Scientist: The target is pullulanase from Bacillales, possibly just one domain: MEITGHTVELLNDPTGIIEGDRYEFFLDLDLDEEDELYTEGGVKLRVLFAAHDGREWIANYDFIEAATGKAMGFALEEDEEKEVLDYCRTHKDA

The starting design is an antibody Fv: VH: QVQLVQSGAEVKKPGASVKVSCKGSGYTFTDYTMHWVRQAPGQRLEWIGEIYPKNGKTKYNQKFKGRVTLTVDISASTAYMELSSLRSEDTAVYYCARGNKRIRSLIWGQGTLVTVSS VL: DVVMTQSPLSLPVTPGEPASISCRSSQSLVDPYGMTLLNWYLQKPGQSPQLLIYGASYRASGVPDRFSGSGSGTDFTLKISRVEAEDVGVYYCMQNLQLPVTFGQGTKVEIK

In silico complex, binder last:
Amino acid sequence: MEITGHTVELLNDPTGIIEGDRYEFFLDLDLDEEDELYTEGGVKLRVLFAAHDGREWIANYDFIEAATGKAMGFALEEDEEKEVLDYCRTHKDA
Amino acid sequence: QVQLVQSGAEVKKPGASVKVSCKGSGYTFTDYTMHWVRQAPGQRLEWIGEIYPKNGKTKYNQKFKGRVTLTVDISASTAYMELSSLRSEDTAVYYCARGNKRIRSLIWGQGTLVTVSS
Amino acid sequence: DVVMTQSPLSLPVTPGEPASISCRSSQSLVDPYGMTLLNWYLQKPGQSPQLLIYGASYRASGVPDRFSGSGSGTDFTLKISRVEAEDVGVYYCMQNLQLPVTFGQGTKVEIK
């Protein structure tokens, strides 16, 4: 799994209840055809990235079939979780 | 096309050991965890443990720790489960099962009956 | 250990009618990212278990749409909208959130 691009949006919390910032990422993925995630239409990873008091974490995520917008119910592997977290950490202001 | 083919049925006496093999084909053997699960007559499916063939890392159900050893032979694409100090309550069908990376499910072998009797 | 409890343990059905199987866990099966790690398997007579449902509600490849899963947290349901003769066997729920991996007792579905 390789992250090849993204979009990012800082989410507005009109309720004022959520502490810290929330960023919605959509990550573009380059996948081997042998990967369980592989589809001809492509796959994006939606990430809800959080930052508060010097802490940064993934609040949730979904693998999204790009052609349909449907969640695929797939989980990240442990090394992929670290890669995604590091990517969001370095790209939240881009 | 993923296939897991296990060794044949075994009959053992109490106190002996048994080693069940599981040959994987149709996938990259080193990329997926191999799990072992058993079912004794009239009992639940019981997870025994798992091994990651790439690095040999094992995790065991504490119920079996000290009696079970999981190993792999990467060149043969084969996993092994060895259970020692057998008792009659170890009579069960033993399954190997390949873990899926993303959905955390299992793909099961055909099962191996191990009978422990005096 | 996470205890998985299925009900009923025996489910005689008439072909063409719906069936419903319950599975309860002693702890939440939701991981820190909101993923539910609950799977359903069918073991047909003389066969190994086969995956039906993963993530509580997603059908595995090749599984007919008469099978559906629902639930979250600790309460889960597998439904068969119209039972067919080929659906007989033992159904298991499984959690793989925490080690050891644990299974329900099984629900035997058979034609009455």
């Amino acid at each position: 799994m390789e992250i090849t691009g993204h979009t990012v949006e800082l989410l507005n919390d009109p309720t004022g209840i959520i502490e810290g910032d929330r960023y919605e990422f959509f990550l573009d993925l380059d996948l081997d055809e042998e990967d369980e995630l592989y589809t001809e239409g492509g796959v994006k990873l939606r990430v809800l990235f959080a930052a508060h008091d010097g802490r940064e974490w993934i609040a949730n995520y979904d693998f999204i079939e790009a052609a349909t917008g449907k969640a695929m119910g797939f989980a990240l592997e442990e090394d992929e979780e670290k890669e995604v977290l590091d990517y969001c950490r370095t790209h939240k202001d881009a | 096309q993923v296939q897991l083919v296990q060794s044949g049925a075994e009959v053992k006496k109490p106190g002996a050991s048994v080693k069940v093999s599981c040959k994987g084909s149709g996938y990259t053997f080193t990329d997926y965890t191999m799990h072992w699960v058993r079912q004794a007559p009239g009992q639940r499916l019981e997870w025994i443990g798992e091994i990651y063939p790439k690095n040999g890392k094992t995790k065991y159900n504490q119920k079996f720790k000290g009696r079970v050893t999981l190993t792999v032979d990467i060149s043969a694409s084969t996993a092994y489960m060895e259970l020692s100090s057998l008792r009659s309550e170890d009579t069960a069908v033993y399954y190997c099962a390949r873990g899926n990376k993303r959905i955390r499910s299992l793909i099961w072998g055909q099962g191996t009956l191990v009978t422990v009797s005096s | 250990d996470v205890v998985m409890t299925q009900s009923p343990l025996s489910l005689p059905v008439t072909p063409g009618e719906p069936a419903s199987i319950s599975c309860r866990s002693s702890q939440s099966l939701v991981d820190p990212y909101g993923m539910t790690l609950l799977n359903w398997y069918l073991q047909k007579p003389g066969q190994s278990p086969q995956l039906l449902i993963y993530g509580a509600s997603y059908r595995a490849s090749g599984v007919p749409d008469r099978f559906s899963g629902s639930g979250s947290g600790t309460d889960f349901t597998l439904k068969i909208s119209r039972v067919e003769a080929e659906d007989v066997g033992v159904y298991y729920c499984m959690q793989n959130l925490q080690l050891p991996v644990t299974f329900g007792q099984g629900t035997k579905v058979e034609i009455k």

How does it sit?

Colleague: All structures and outcomes here come from comparing computed models, not from measurement. Numbering is sequential along each chain; binder residues are marked heavy or light, and the rest are the target's.

In CDR-H3, heavy Arg102 forms salt bridges with Asp35 and Glu80, while heavy Ile103 rests on Phe74. In CDR-L1, light Tyr33 lies against the strand around Tyr61. Light Tyr54 and light Tyr58 cover the loop at Met72 and Gly73.

Scientist: Heavy Arg104 grazes Ala75 and Leu76. Light Tyr54, in the framework, hydrogen-bonds to Met72's backbone and touches Gly73 and Phe74. Does heavy arginine 104 to lysine with light tyrosine 54 to methionine compromise predicted binding?

Colleague: Yes, it does, so the starting design stays. The variant has no reliable modelled placement, leaving the cause and each mutation's share unclear.

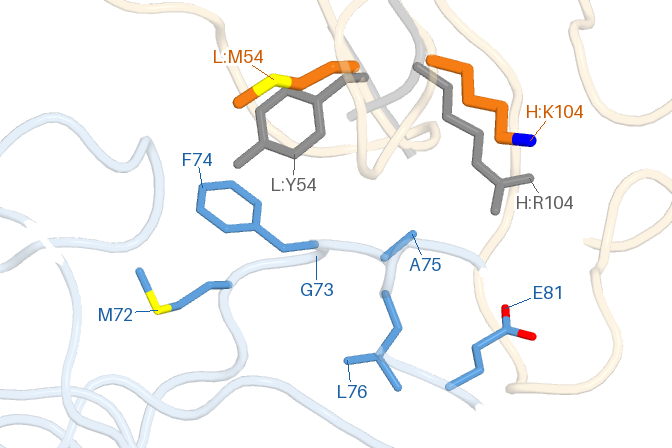
Light tyrosine 54 to methionine and heavy arginine 104 to lysine are overlaid on the earlier pose near Met72 and Ala75, with old side chains gray, new ones orange and target residues blue. Throughout, dashed lines are the polar contacts of just the one model drawn; a bond that most other predictions lack is treated as absent in the text.

Scientist: Heavy Tyr52 in CDR-H2 has no stable contact, and heavy Lys101 touches Glu77. Is binding preserved, improved or reduced following heavy tyrosine 52 to lysine and heavy lysine 101 to arginine?

Colleague: Preserved, in the prediction, and neither is kept. Heavy Arg101 still touches Glu77 and adds salt bridges to Asp79 and Glu80, while heavy Lys52 stays unengaged. The cost of shedding water may offset those bridges.

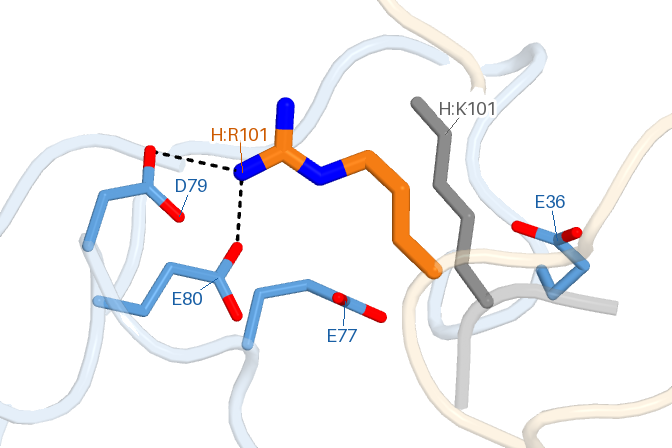
Heavy lysine 101 to arginine is shown with Glu77, Asp79 and Glu80.

Scientist: Heavy Tyr32 in CDR-H1 lacks a lasting contact, and heavy Ile103 meets Phe74. Does heavy tyrosine 32 to histidine with heavy isoleucine 103 to valine favour or disfavour binding?

Colleague: It favours predicted binding, and both carry forward. Heavy Val103 keeps Phe74, heavy His32 finds no steady partner, and heavy Asn100 gains a hydrogen bond to Glu36. The smaller valine may let the loop settle, though neither mutation is isolated.

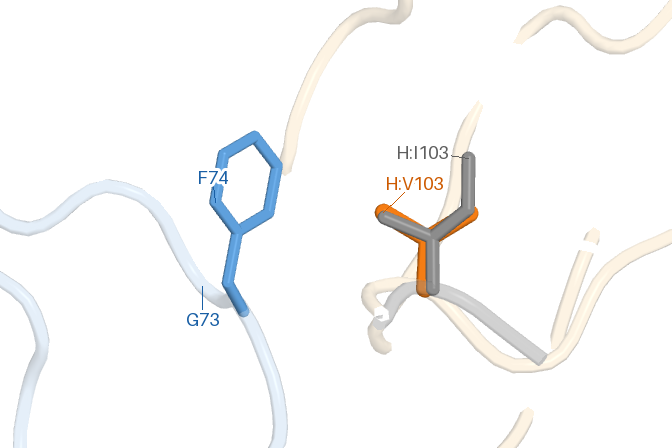
Heavy isoleucine 103 to valine appears beside Gly73 and Phe74.

Scientist: Light Tyr33 lies against Ile58, Tyr61 and Glu81, hydrogen-bonding to the last. Can I order light tyrosine 33 to isoleucine without worrying about losing binding?

Colleague: No, predicted binding drops sharply, and no dependable pose emerges. Isoleucine lacks both the flat ring and the hydroxyl, which probably suit this partly nonpolar, partly acidic patch.

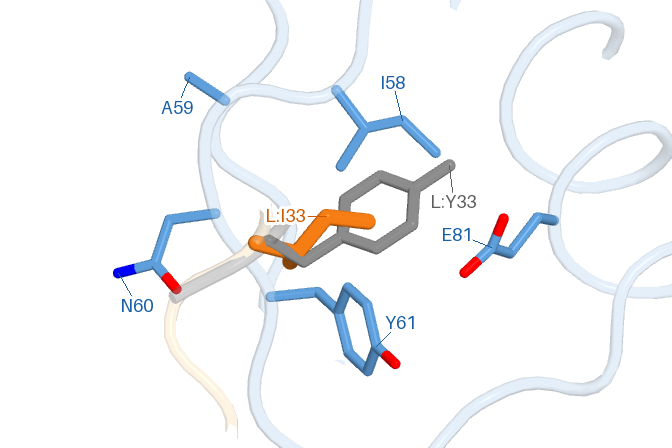
Light tyrosine 33 to isoleucine is drawn with Ile58, Tyr61 and Glu81.

Scientist: Heavy Lys101 now pairs with Glu77. Heavy Arg102 bridges Asp35 and Glu80, touches Leu37 and Phe74, and bonds backbone to backbone with Ala75. Does heavy lysine 101 to histidine with heavy arginine 102 to tryptophan lose or gain affinity?

Colleague: It loses much predicted affinity, and its placement is uncertain. Removing two positive charges while adding a bulky ring may suit this acidic surface poorly.

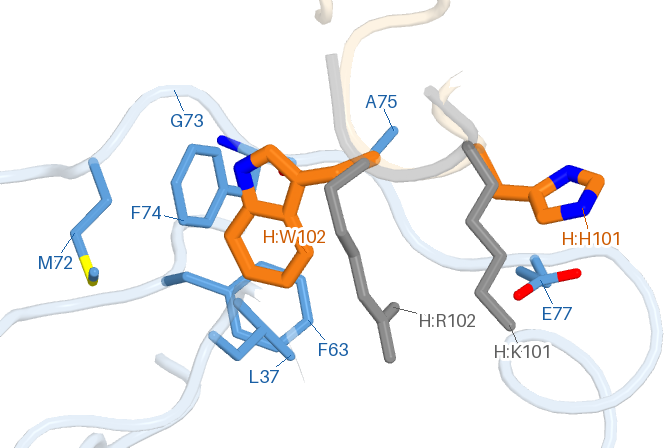
Heavy lysine 101 to histidine and heavy arginine 102 to tryptophan are overlaid on the earlier pose near Leu37, Phe74 and Glu77.

Scientist: In CDR-L1, light Met35 touches Gly73 and light Leu37 has no regular partner. Does light methionine 35 to lysine with light leucine 37 to tyrosine compromise binding?

Colleague: No, it's a predicted improvement and becomes the best design so far. Light Lys35 lies along Tyr61, hydrogen-bonds to its backbone and forms a salt bridge with Asp62. Light Tyr37 reaches Ala75. Either the charge pairing or the added packing could contribute.

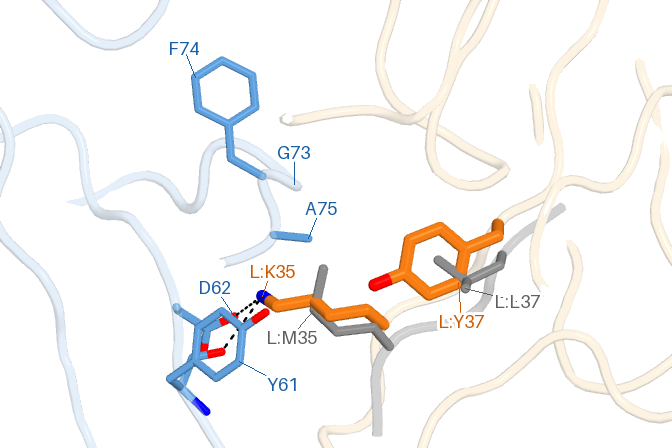
Light methionine 35 to lysine and light leucine 37 to tyrosine appear with Tyr61, Asp62 and Ala75.

Scientist: Light Tyr33 contacts Ile58, Tyr61 and Glu81, and light Lys35 holds Tyr61 and Asp62. Is binding preserved, improved or reduced following light tyrosine 33 to glutamine and light lysine 35 to tyrosine?

Colleague: Greatly reduced in the prediction, with no trustworthy pose. Losing the ring at one position and the charge at the other plausibly loosens CDR-L1.

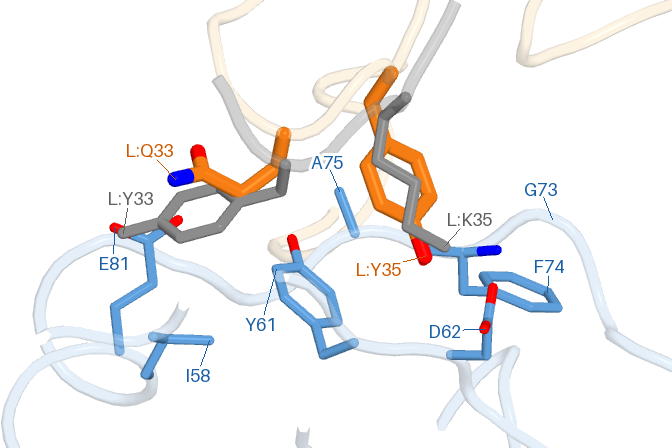
Light tyrosine 33 to glutamine and light lysine 35 to tyrosine are shown with Tyr61, Asp62 and Glu81.

Scientist: Heavy Asn100 hydrogen-bonds to Glu36, and light Lys35 still holds Tyr61 and Asp62. Does heavy asparagine 100 to aspartate with light lysine 35 to isoleucine favour or disfavour binding?

Colleague: It strongly disfavours predicted binding, and the variant cannot be placed reliably. Aspartate may repel Glu36, and isoleucine cannot pair with Asp62, but their effects are not separated.

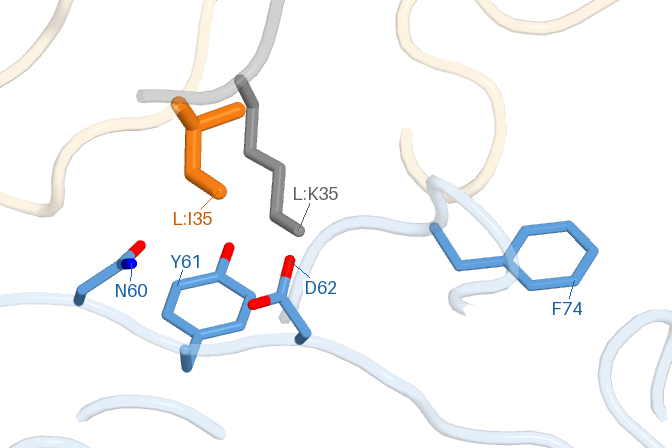
Light lysine 35 to isoleucine appears near Tyr61 and Asp62.

Scientist: Can I order light lysine 35 to phenylalanine alone, replacing that partner of Tyr61 and Asp62, without losing binding?

Colleague: No, binding is expected to drop. The ring rests on Gly73, Phe74 and Ala75 instead, and light Tyr37 loses Ala75. Nonpolar packing apparently fails to replace lysine's polar contacts.

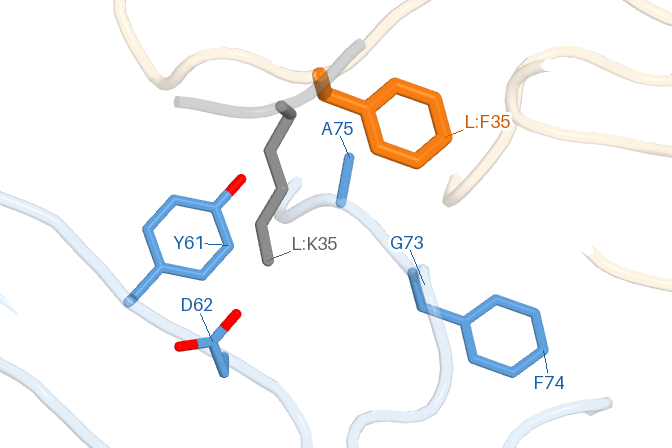
Light lysine 35 to phenylalanine is drawn with Tyr61, Asp62, Phe74 and Ala75.

Scientist: Heavy Val103 touches Phe74, and light Tyr54 contacts Met72 through Phe74. Does heavy valine 103 to tryptophan with light tyrosine 54 to arginine lose or gain affinity?

Colleague: Neither, as modelled, so they are not kept. Both new residues touch Phe74 and hydrogen-bond to Gly73's backbone, and light Arg54 retains the Met72 bond. Heavy Arg102 gains a backbone bond to Glu77. Losses may cancel these gains: heavy Arg98 and heavy Asn100 give up bonds to Glu36, and light Tyr37 leaves Ala75.

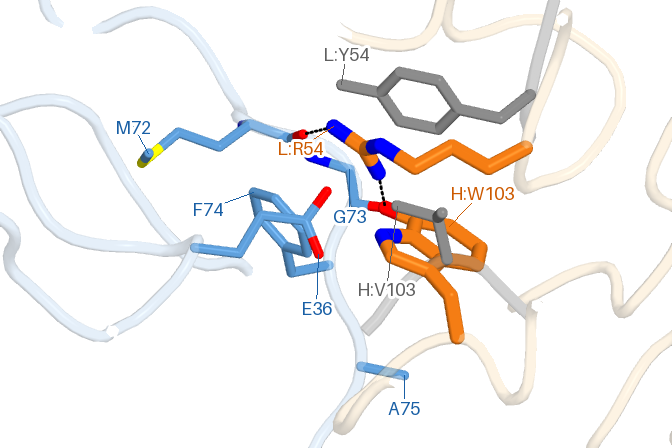
Heavy valine 103 to tryptophan and light tyrosine 54 to arginine appear with Met72, Gly73 and Phe74.

Scientist: Heavy Arg102 bridges Asp35 and Glu80, and light Lys35 pairs with Asp62. Does heavy arginine 102 to serine with light lysine 35 to histidine compromise binding?

Colleague: No, it is predicted to match the best design so far, which stays. Heavy Ser102 hydrogen-bonds to Glu36 and touches Phe74, while light His35 hydrogen-bonds to Asp62 and Tyr61's backbone. Some neighbouring CDR-H3 contacts vanish, but heavy Tyr52 and heavy Lys54 engage Asp79. This rearranged polar network may compensate for the missing bridges.

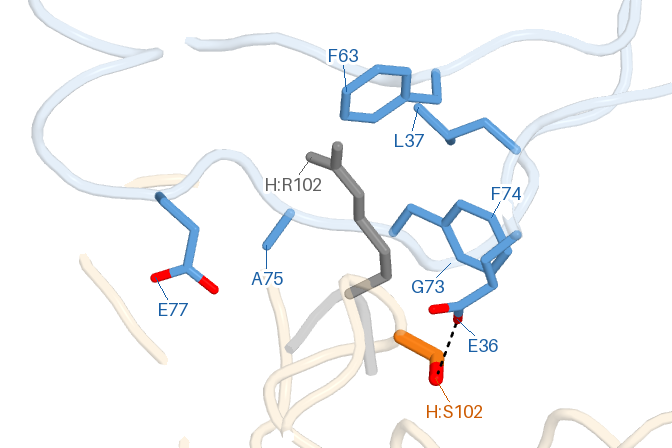
Heavy arginine 102 to serine is shown with Glu36, Leu37 and Phe74.

Scientist: Light Pro32 in CDR-L1 only brushes Ala59. Is binding preserved, improved or reduced following light proline 32 to threonine?

Colleague: Predicted binding is preserved, and proline stays. Threonine makes the same glancing contact, suggesting a peripheral position.

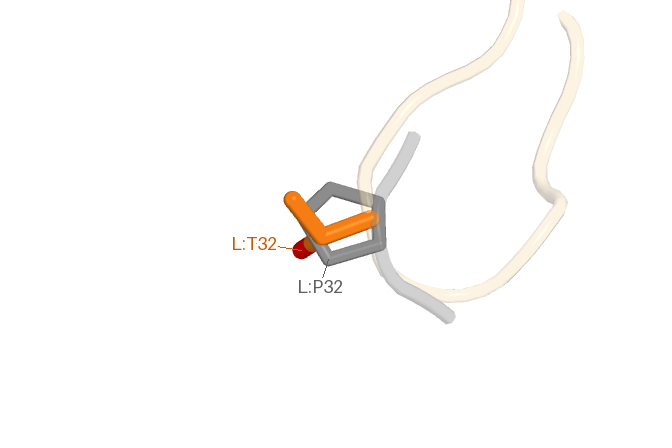
Light proline 32 to threonine appears with no target residue near enough to draw.

Scientist: Heavy Asn100 bonds to Glu36, and heavy Arg102 to Asp35 and Glu80. Does heavy asparagine 100 to aspartate with heavy arginine 102 to aspartate favour or disfavour binding?

Colleague: It severely disfavours computed binding, leaving no credible pose. Two added carboxylates would face an acidic patch, so repulsion is the likely reason.

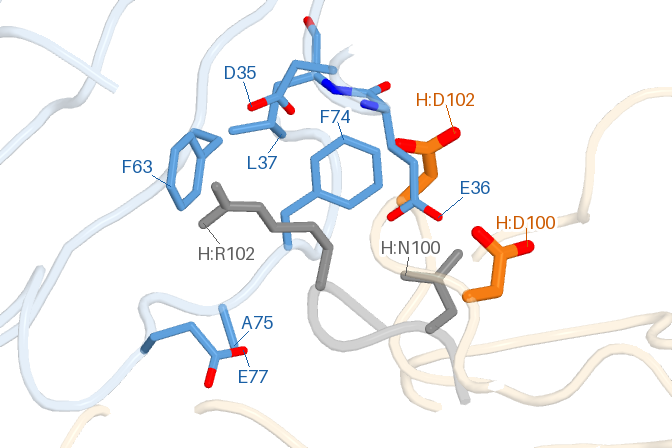
Heavy asparagine 100 to aspartate and heavy arginine 102 to aspartate are overlaid on the earlier pose near Asp35, Glu36 and Glu77.

Scientist: Light Tyr37 rests on Ala75, and light Tyr54 contacts Met72 through Phe74. Can I order light tyrosine 37 to histidine with light tyrosine 54 to proline without losing binding?

Colleague: Yes, predicted binding holds steady, though neither is adopted. Light His37 skims Ala75, and light Pro54 has no consistent contact. Light Lys35 picks up Phe74 and Ala75, and heavy Arg102 adds a backbone bond to Glu77, perhaps compensating.

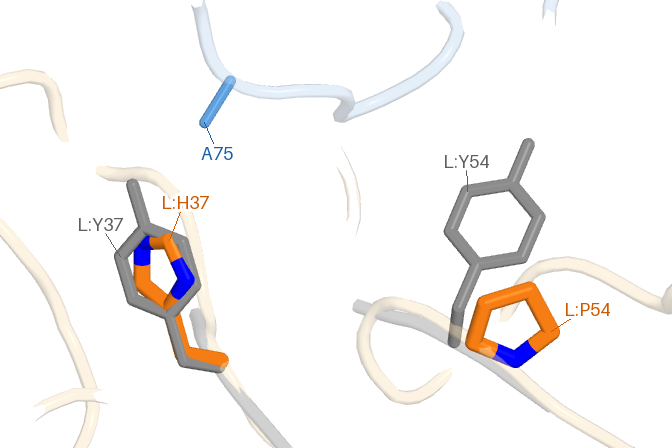
Light tyrosine 37 to histidine and light tyrosine 54 to proline appear with Ala75, the earlier binder overlaid on the new pose.

Scientist: Heavy Asn100 touches and hydrogen-bonds to Glu36. Does heavy asparagine 100 to leucine lose or gain affinity?

Colleague: It gains a great deal of predicted affinity and is kept. The pose shifts: heavy Leu100 lies against Asp35, heavy Thr28 gains a backbone hydrogen bond with Glu34, and heavy Arg102 trades Leu37 for Phe63. However, heavy Arg98 loses its Glu36 bridge, heavy Lys101 leaves Glu77, and heavy Asp31 nears the like-charged Glu34. The benefit may come from the overall reseating, since no single contact clearly explains it.

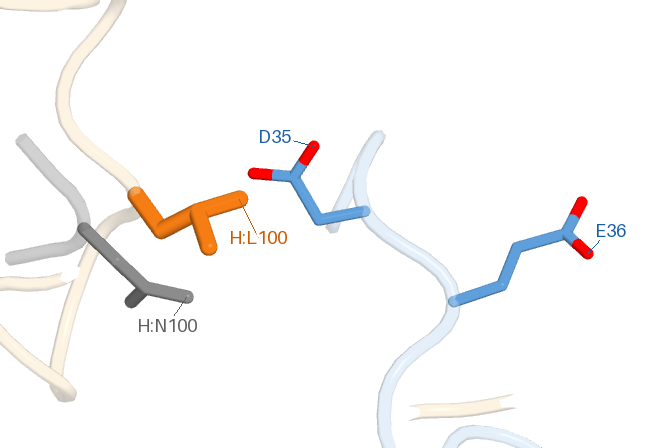
Heavy asparagine 100 to leucine is drawn with Asp35 and Glu36.

Scientist: Which design is best overall?

Colleague: That one, predicted to bind far better than the start. It combines heavy His32, Leu100 and Val103 with light Lys35 and Tyr37: VH: QVQLVQSGAEVKKPGASVKVSCKGSGYTFTDHTMHWVRQAPGQRLEWIGEIYPKNGKTKYNQKFKGRVTLTVDISASTAYMELSSLRSEDTAVYYCARGLKRVRSLIWGQGTLVTVSS VL: DVVMTQSPLSLPVTPGEPASISCRSSQSLVDPYGKTYLNWYLQKPGQSPQLLIYGASYRASGVPDRFSGSGSGTDFTLKISRVEAEDVGVYYCMQNLQLPVTFGQGTKVEIK

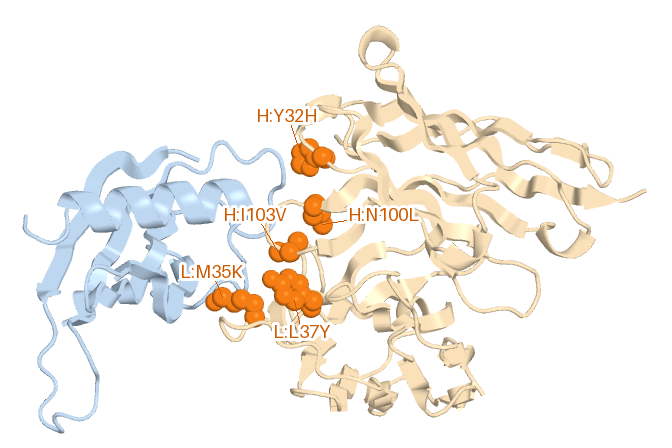
The whole final complex shows the target in pale blue and the binder in pale orange, with side chains that differ from the start as orange spheres.

Scientist: What does this target want from a binder?

Colleague: The predictions favour packing around Phe74, flanked by positive or hydrogen-bonding groups facing the acids. On the light chain, they favour tyrosine at 33, against Tyr61 and Glu81, and lysine at 35 for Asp62, with histidine a possible alternative. On the heavy chain, they favour leucine at 100 and a nonpolar residue such as valine at 103. Heavy Arg102 finally bridges Glu33 and Glu80, although serine is tolerated in one pairing. Light positions 32, 37 and 54 accept some changes.

The predictions argue against losing light Tyr33 or putting hydrophobic residues at light 35. Paired mutations also warn against aspartate at heavy 100 or 102 and tryptophan at heavy 102. Extra salt bridges alone do not guarantee better predicted binding.